The target is a hydrolase.

Target sequence: MDTHSRYASLGFDSTKIGFGRRCGIVVVDFQRSLTDPSFPMGGGARIDAAVEATARLLAPARAAGLPVASCVTGYSSARDALRWKIADVENWILGTPGCDLDPRIHDPAYDTLVIKRAPSIFFQTGVSSFFTQEGVDTVIVTGCATSGCIRASVIDAFSHGFRVILPEECSGDHDAQTHAANLCDMGRRYADVMPLAEVLAHLESLPQAKTEAPVLP

Starting nanobody binder, numbered sequentially along the chain: QVQLQESGGGLVQAGGSLRLSCTVSGRIEGRNILGWFRQAAGKGREFVAAMNMDIDSTYHTDSVKGRFTISKDSAKNTMYLQMNSLKPEDTAVYYCAHFKKGSTLDDISNYGNWGQGTQVTVSS

Computed backbone of the complex, before any changes:
Amino acid sequence: MDTHSRYASLGFDSTKIGFGRRCGIVVVDFQRSLTDPSFPMGGGARIDAAVEATARLLAPARAAGLPVASCVTGYSSARDALRWKIADVENWILGTPGCDLDPRIHDPAYDTLVIKRAPSIFFQTGVSSFFTQEGVDTVIVTGCATSGCIRASVIDAFSHGFRVILPEECSGDHDAQTHAANLCDMGRRYADVMPLAEVLAHLESLPQAKTEAPVLP
Amino acid sequence: QVQLQESGGGLVQAGGSLRLSCTVSGRIEGRNILGWFRQAAGKGREFVAAMNMDIDSTYHTDSVKGRFTISKDSAKNTMYLQMNSLKPEDTAVYYCAHFKKGSTLDDISNYGNWGQGTQVTVSS
């Protein structure tokens, strides 16, 4: 009996969560220190593919007027950093290029910037209150790494009571087996893990907001 | 204790190609990232390209993008620099080095364990 069949026989992954009334998108840690190959931790085919898939998702999401919160993990100094077991914390200092959002996914005129200190985009940030204000009941999670900050963010979104959607191509990691195992774990319990094409089909079905709503005084 | 040895340099006409090799002896400690630098006569040593040998991530300076390709042969512990469409401005001694630590891959101060270099001369 393979792992999938074992969990299914115990009743995991027995229901679909589905899309609710209004999606909000989080983009977790697509910062240059993690996506730009000029940085020692940056780049790689799996991360690059996830950035490009996320860019494909964000265009229709913004066209539909959906809120987008994009985060960096960033600190004011090395003293301020958490005790990560990762060599590159110096590239996570605010004001340095390593904390700049990747231009392939970031729209500074539209997106809400979030600076987080911990793995989850929700932990001690304003994201949940921003989504509440926007009428969001469904969170679409994108970014990196699948086994790290993505997983933490999915669990927190779930714990806040959101419906959680994970477009599998929009989540990146450094190892294929680790990535697949974490997608399966999240899909068994917390999130609808689905192909990007299915999420795109949903976004394209939404009432269109081809121009941004007028700004009111 | 890691030692790097460059080879494959030579004289080539503009528009031609060369492939440089950087052979690794000994154990690389820390991250398995190697870089190519070059130094033209009377100039400082400048970054050309780097590769994370474990995840196949590559990064090239703008002046060589599309002309130079960095690759590896893990069985031979060798990094390569394929140089196509060579220009006289590419004339230099080419060095490989191991990334020790630091913020970015294009900062020479972040590298050590330098090889001896191999001369590339591009005639017009």

All structures and effects on binding described here come from computation rather than experiment.

## Candidate 1: Y59S

The first candidate carries Y59S, and the prediction is reduced binding. In the starting design, the CDR2 residue Y59 rests against P37 and S38 of the target. Serine only grazes them, and the binder's R31 also loses its packing against target P40. The aromatic ring probably covers this patch of loop in a way that a short side chain cannot. The starting design remains the parent sequence.

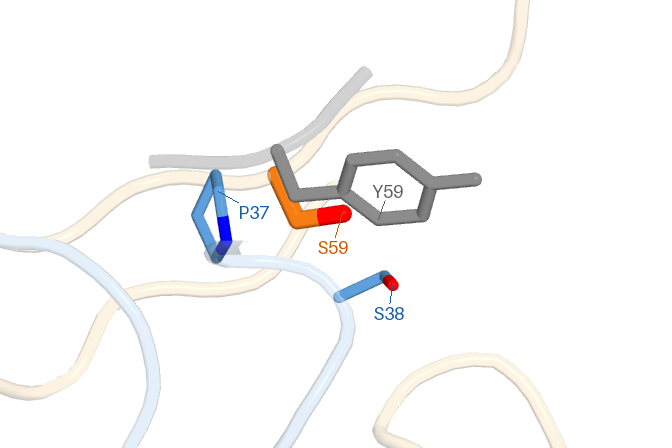
Y59S beside target P37 and S38, with the old side chain in gray, the new one in orange and target residues in blue. The close-ups each come from a single predicted structure, whose polar contacts are dashed; the text goes by what most predictions agree on, which may be fewer bonds.

## Candidate 2: Y59D/S103R

In the calculations, Y59D/S103R appears to compromise binding severely. Besides the ring at position 59, it replaces S103 in CDR3, which hydrogen-bonds to target E90 and N91 through its backbone and to E90 through its side chain. No reliable complex emerges, so the new contacts are unknown. Loss of the ring may contribute, as with Y59S, but the two effects cannot be separated. Neither mutation is kept.

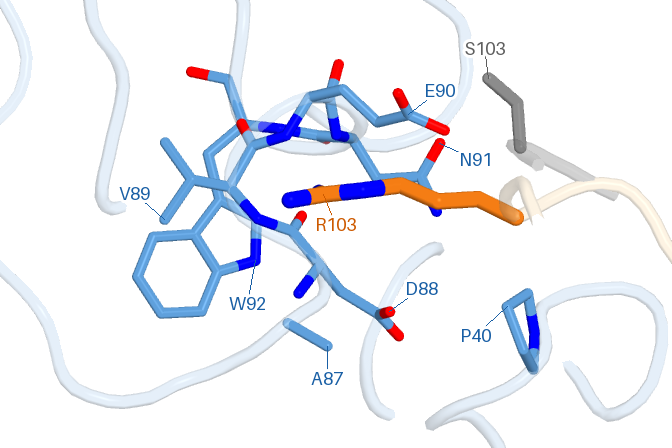
S103R overlaid on the parent's pose, near target D88, E90 and N91.

## Candidate 3: I55L/G112D

The I55L/G112D mutant is classed as affinity-enhancing by prediction. Neither position 55 in CDR2 nor position 112 in CDR3 touches the target consistently, before or after mutation. Elsewhere, the binder's I33 loses its packing on target P40, and its S57 loses a hydrogen bond to the backbone of target G42. The contacts therefore do not explain the gain, and neither mutation can be credited alone. Both enter the parent sequence.

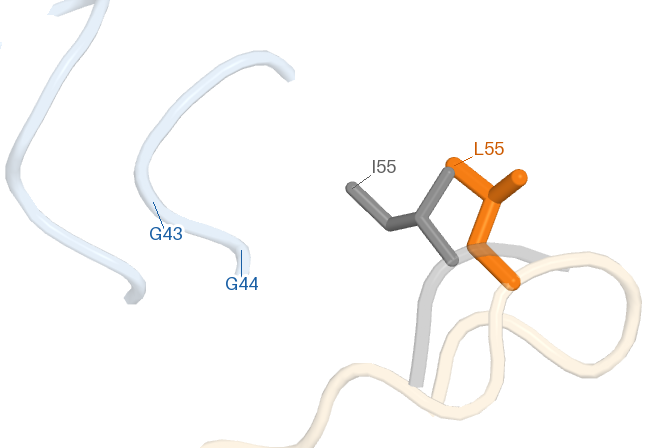
I55L, shown with target G43 and G44.

## Candidate 4: I33G/G102D/S103R/L105Y

Introduced into the parent sequence, I33G/G102D/S103R/L105Y is predicted to loosen binding greatly. The binder's I33 and G102 make only marginal contact in the parent, whereas S103 bonds to target E90 and N91. Binder L105 lies against target S38, F39 and P40 and forms a backbone-to-backbone hydrogen bond with S38. The mutant cannot be placed on the target with confidence. Altering so much of CDR3 may disrupt its fit, although no single cause can be identified, and the candidate is discarded.

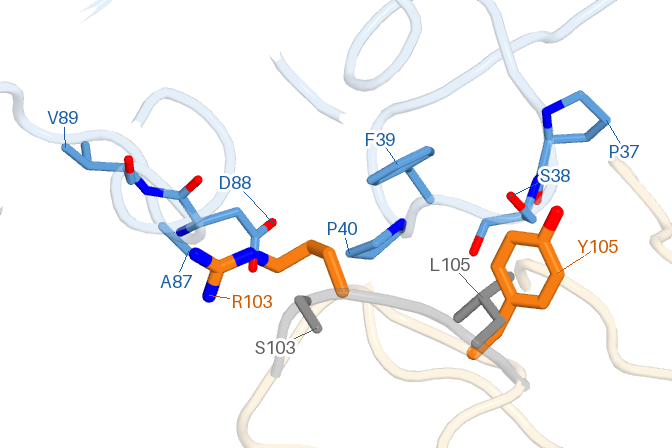
S103R and L105Y superposed on the parent's pose, with target P37 to P40 and A87 to V89.

## Candidate 5: S57N/F99Y/D107K/S109G

For S57N/F99Y/D107K/S109G, the predicted result is enhanced binding. In CDR2, N57 brushes target G42, G43 and G44, where serine had no persistent contact. In CDR3, Y99 packs against target P40 as phenylalanine did, preserving a favorable pairing of an aromatic ring with proline. Binder positions 107 and 109 still make no lasting contact, while the unchanged T104 gains packing against target S38. These modest additions may account for the improvement, but no mutation is isolated. All four are carried forward.

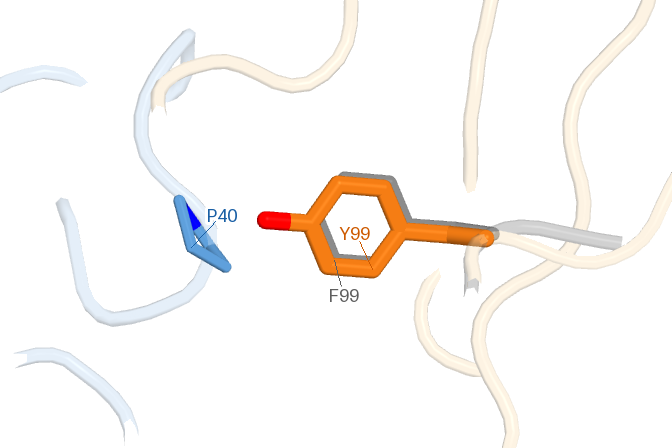
F99Y next to target P40.

## Candidate 6: M53G

According to the model, M53G appears to strengthen binding. Neither methionine nor glycine at this CDR2 position engages the target steadily, so the benefit seems indirect. The binder's I33 regains its packing on target P40, its N52 forms a hydrogen bond to the P40 backbone, and its L55 now meets target M41. Removing the side chain may give CDR2 the room or flexibility to settle against the target loop. M53G joins the parent sequence.

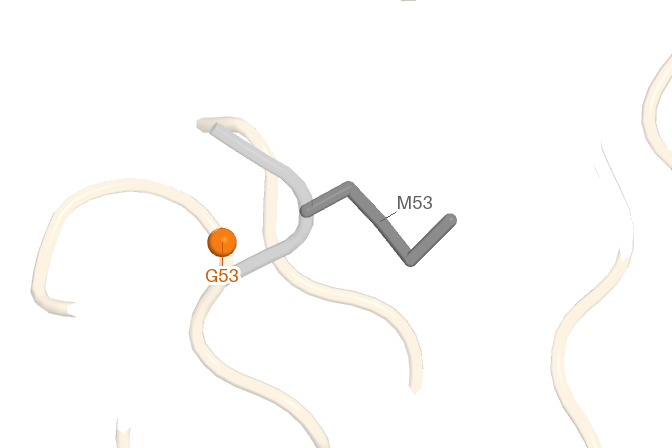
M53G, with no target residue near enough to be drawn.

## Candidate 7: Y59T/T104Y

Y59T/T104Y is classified as strongly affinity-reducing in the prediction. The binder's T59 still contacts target P37 and S38, though with less surface to offer than tyrosine. In CDR3, T104 sits against target S38 and F39, whereas Y104 keeps F39 but exchanges S38 for P97. A smaller residue at 59, a bulkier one at 104, or both could impair the fit. The parent sequence is retained.

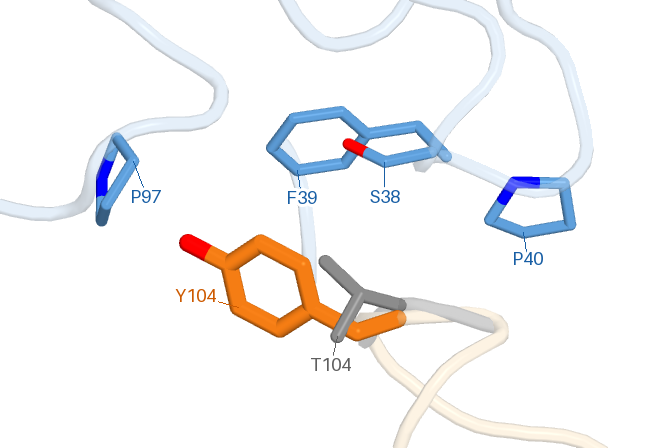
T104Y among target S38, F39, P40 and P97.

## Candidate 8: N57T/S103R

Built into the parent sequence, N57T/S103R is expected to leave binding about the same. In the current parent, N57 hydrogen-bonds to the backbone of target G42, while threonine only skims P37 and G42 to G44. The binder's R103 preserves the backbone bonds to target E90 and N91, packs against these residues and adds a hydrogen bond to the E90 backbone. Binder T104 loses its packing on target S38. Gains and losses may cancel, and arginine at 103 is evidently compatible with the modelled complex in this background. Neither mutation is adopted.

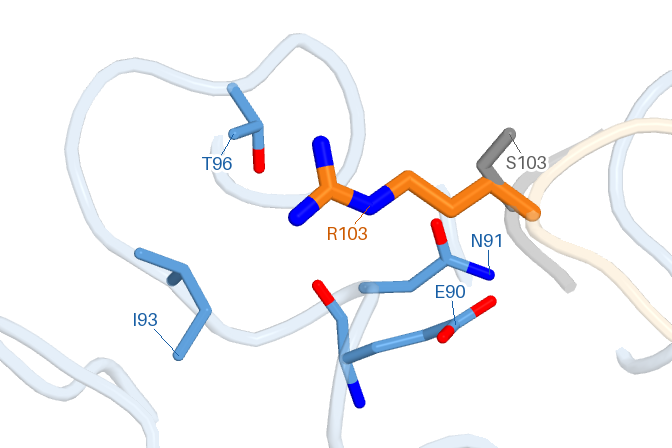
S103R with target E90, N91, I93 and T96.

## Candidate 9: N57S/T104G

With N57S/T104G, the prediction is reduced binding. The binder's S57 loses the hydrogen bond to target G42 and only lightly meets G42 and G44. Glycine at 104 gives up threonine's packing on target S38 and F39, leaving faint contact with S38 and P40. Since the previous candidate loses the G42 bond without a net penalty, the missing side chain at 104 is a plausible cause, although R103 may have compensated there. The parent sequence stands.

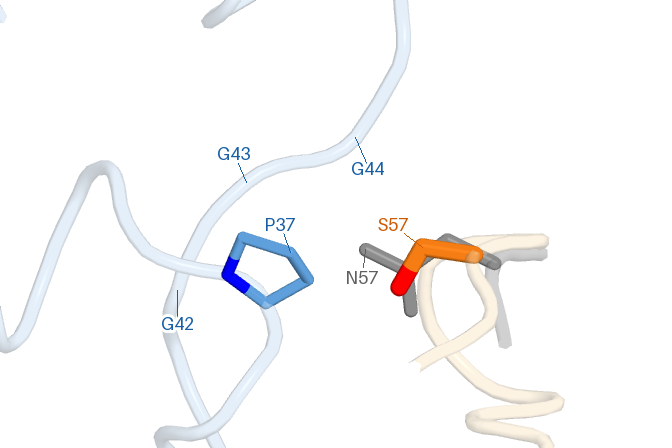
N57S beside target P37, G42, G43 and G44.

## Candidate 10: G102Y

In the calculations, G102Y appears to compromise binding. The parent's G102, in CDR3, makes only glancing contact with target P40, D88, E90 and N91. Tyrosine packs against E90 and bonds to N91 through its backbone, but the neighboring S103 loses its backbone bonds to E90 and N91, and T104 loses its packing on target S38. The added bulk probably shifts CDR3, costing more than it gains. Glycine is kept.

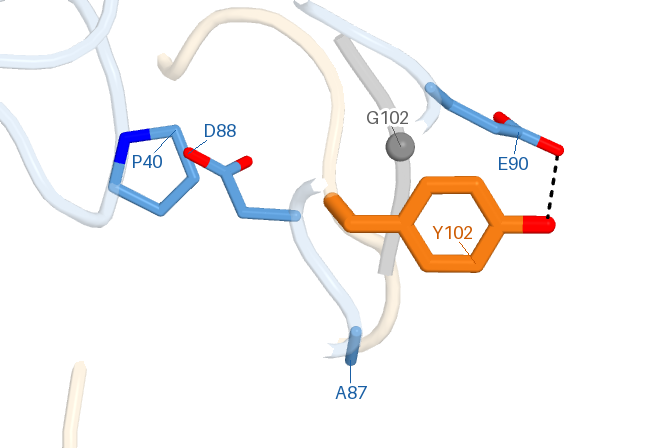
G102Y near target P40, A87, D88 and E90.

## Candidate 11: N57P

The N57P mutant falls in the strongly affinity-reducing class by prediction. Proline packs against target G43 and G44 but cannot donate a hydrogen bond to G42, and the binder's L55 loses its hold on target M41 and G42. Threonine also lacked the bond in a roughly neutral candidate, so the larger penalty may reflect proline constraining CDR2 and displacing L55. The mutation is rejected.

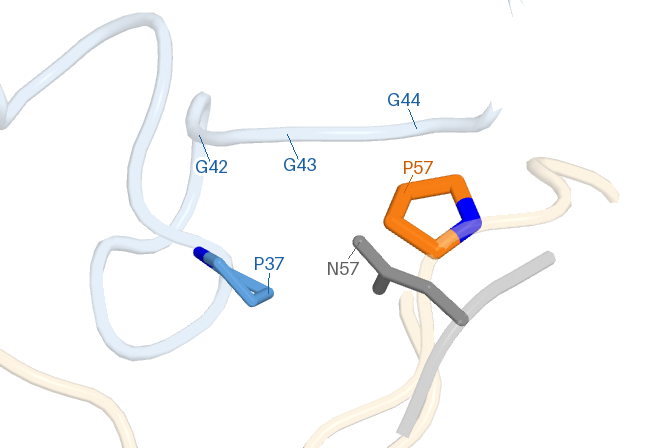
N57P with target P37 and G42 to G44.

## Candidate 12: R31K/L55A

Placed in the parent sequence, R31K/L55A is predicted to weaken binding markedly. The CDR1 residue R31 packs against target P40 and hydrogen-bonds to its backbone, whereas lysine instead contacts target D88 and forms a salt bridge with it. The binder's L55 lies against target M41, G42 and H174, none of which alanine contacts consistently. Binder S103 also loses its backbone bond to target E90. The salt bridge apparently cannot offset these losses, though each mutation's share is unknown. Both are dropped.

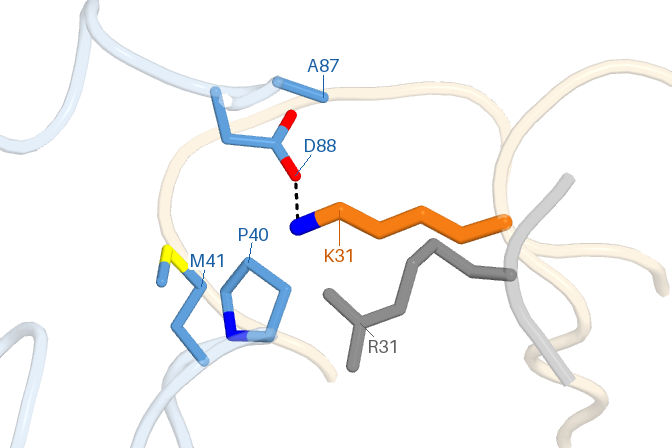
R31K with target P40, M41, A87 and D88.

## Candidate 13: L55F/Y59F/Y99R/T104I

The prediction for L55F/Y59F/Y99R/T104I is greatly reduced binding. All four binder positions pack against the target in the parent, together covering P37 to G42 and H174. The mutant yields no trustworthy binding geometry, so contacts cannot identify the cause. Replacing the ring beside target P40 with a charged arginine is one possibility, and crowding by F55 or I104 is another. The parent sequence is unchanged.

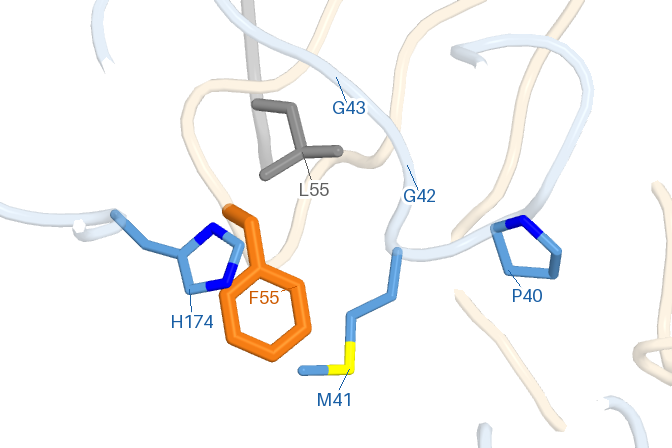
L55F near target P40 to G43 and H174.

## Candidate 14: G102P

According to the model, G102P appears to impair binding severely. Proline packs against target D88 and E90, which glycine only grazed, and its backbone bonds to target N91. However, binder S103 loses its own bond to N91, and binder L55 loses its packing on target G42. Together with G102Y, this suggests that the loop depends on the small size or backbone freedom of glycine. The mutation is not kept.

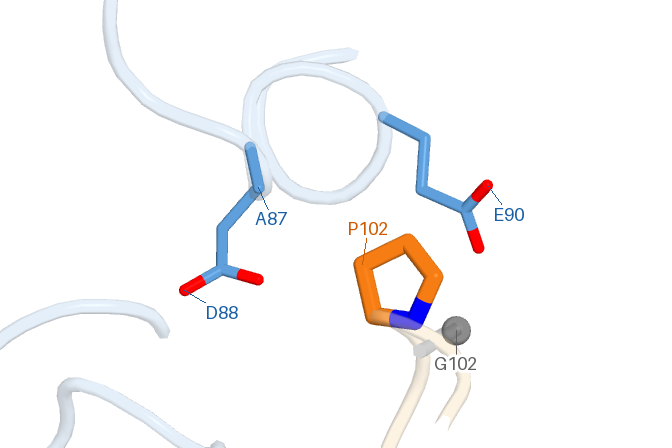
G102P beside target A87, D88 and E90.

## The final design and what the target favors

The best design is candidate 6, which carries M53G/I55L/S57N/F99Y/D107K/S109G/G112D relative to the start. Its interface is modelled with confidence, and its predicted binding is far better than that of the starting design.

Final sequence: QVQLQESGGGLVQAGGSLRLSCTVSGRIEGRNILGWFRQAAGKGREFVAAMNGDLDNTYHTDSVKGRFTISKDSAKNTMYLQMNSLKPEDTAVYYCAHYKKGSTLDKIGNYDNWGQGTQVTVSS

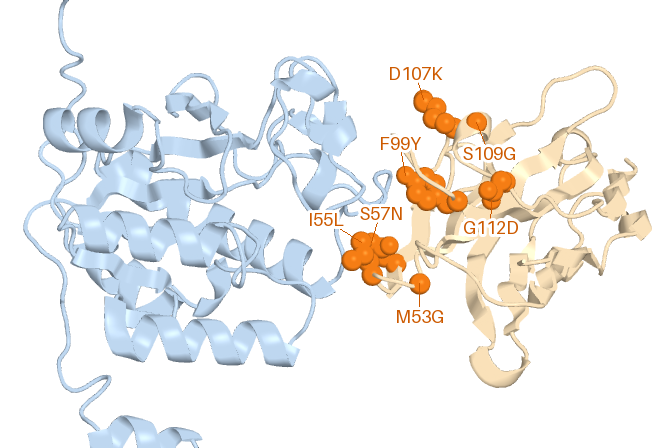
The final complex, with the target in pale blue, the binder in pale orange and side chains that differ from the start as orange spheres.

The predictions favor a binder that encloses the target loop from P37 to G42. Target P40 is central: binder I33, Y99 and L105 supply nonpolar and aromatic packing, while R31 and N52 hydrogen-bond to its backbone. Along the same loop, the favored residues are a large aromatic at 59 against target P37 and S38, and a compact threonine at 104 against S38 and F39, beside the backbone bond from L105 to S38. Leucine at 55 covers target M41, G42 and H174, and asparagine at 57 bonds to the G42 backbone. At target E90 and N91, the binder relies on the backbone of position 103, where serine or arginine can serve.

The predictions also favor glycine at binder positions 53 and 102, probably because it lets neighboring residues reach the target. They disfavor shrinking Y59, placing proline at 57, and placing tyrosine or proline at 102. Replacing R31, L55 or T104 in the final design also looks unfavorable, although that evidence comes only from combined mutations. A new contact is of little predicted value here when it displaces the existing packing and backbone hydrogen bonds.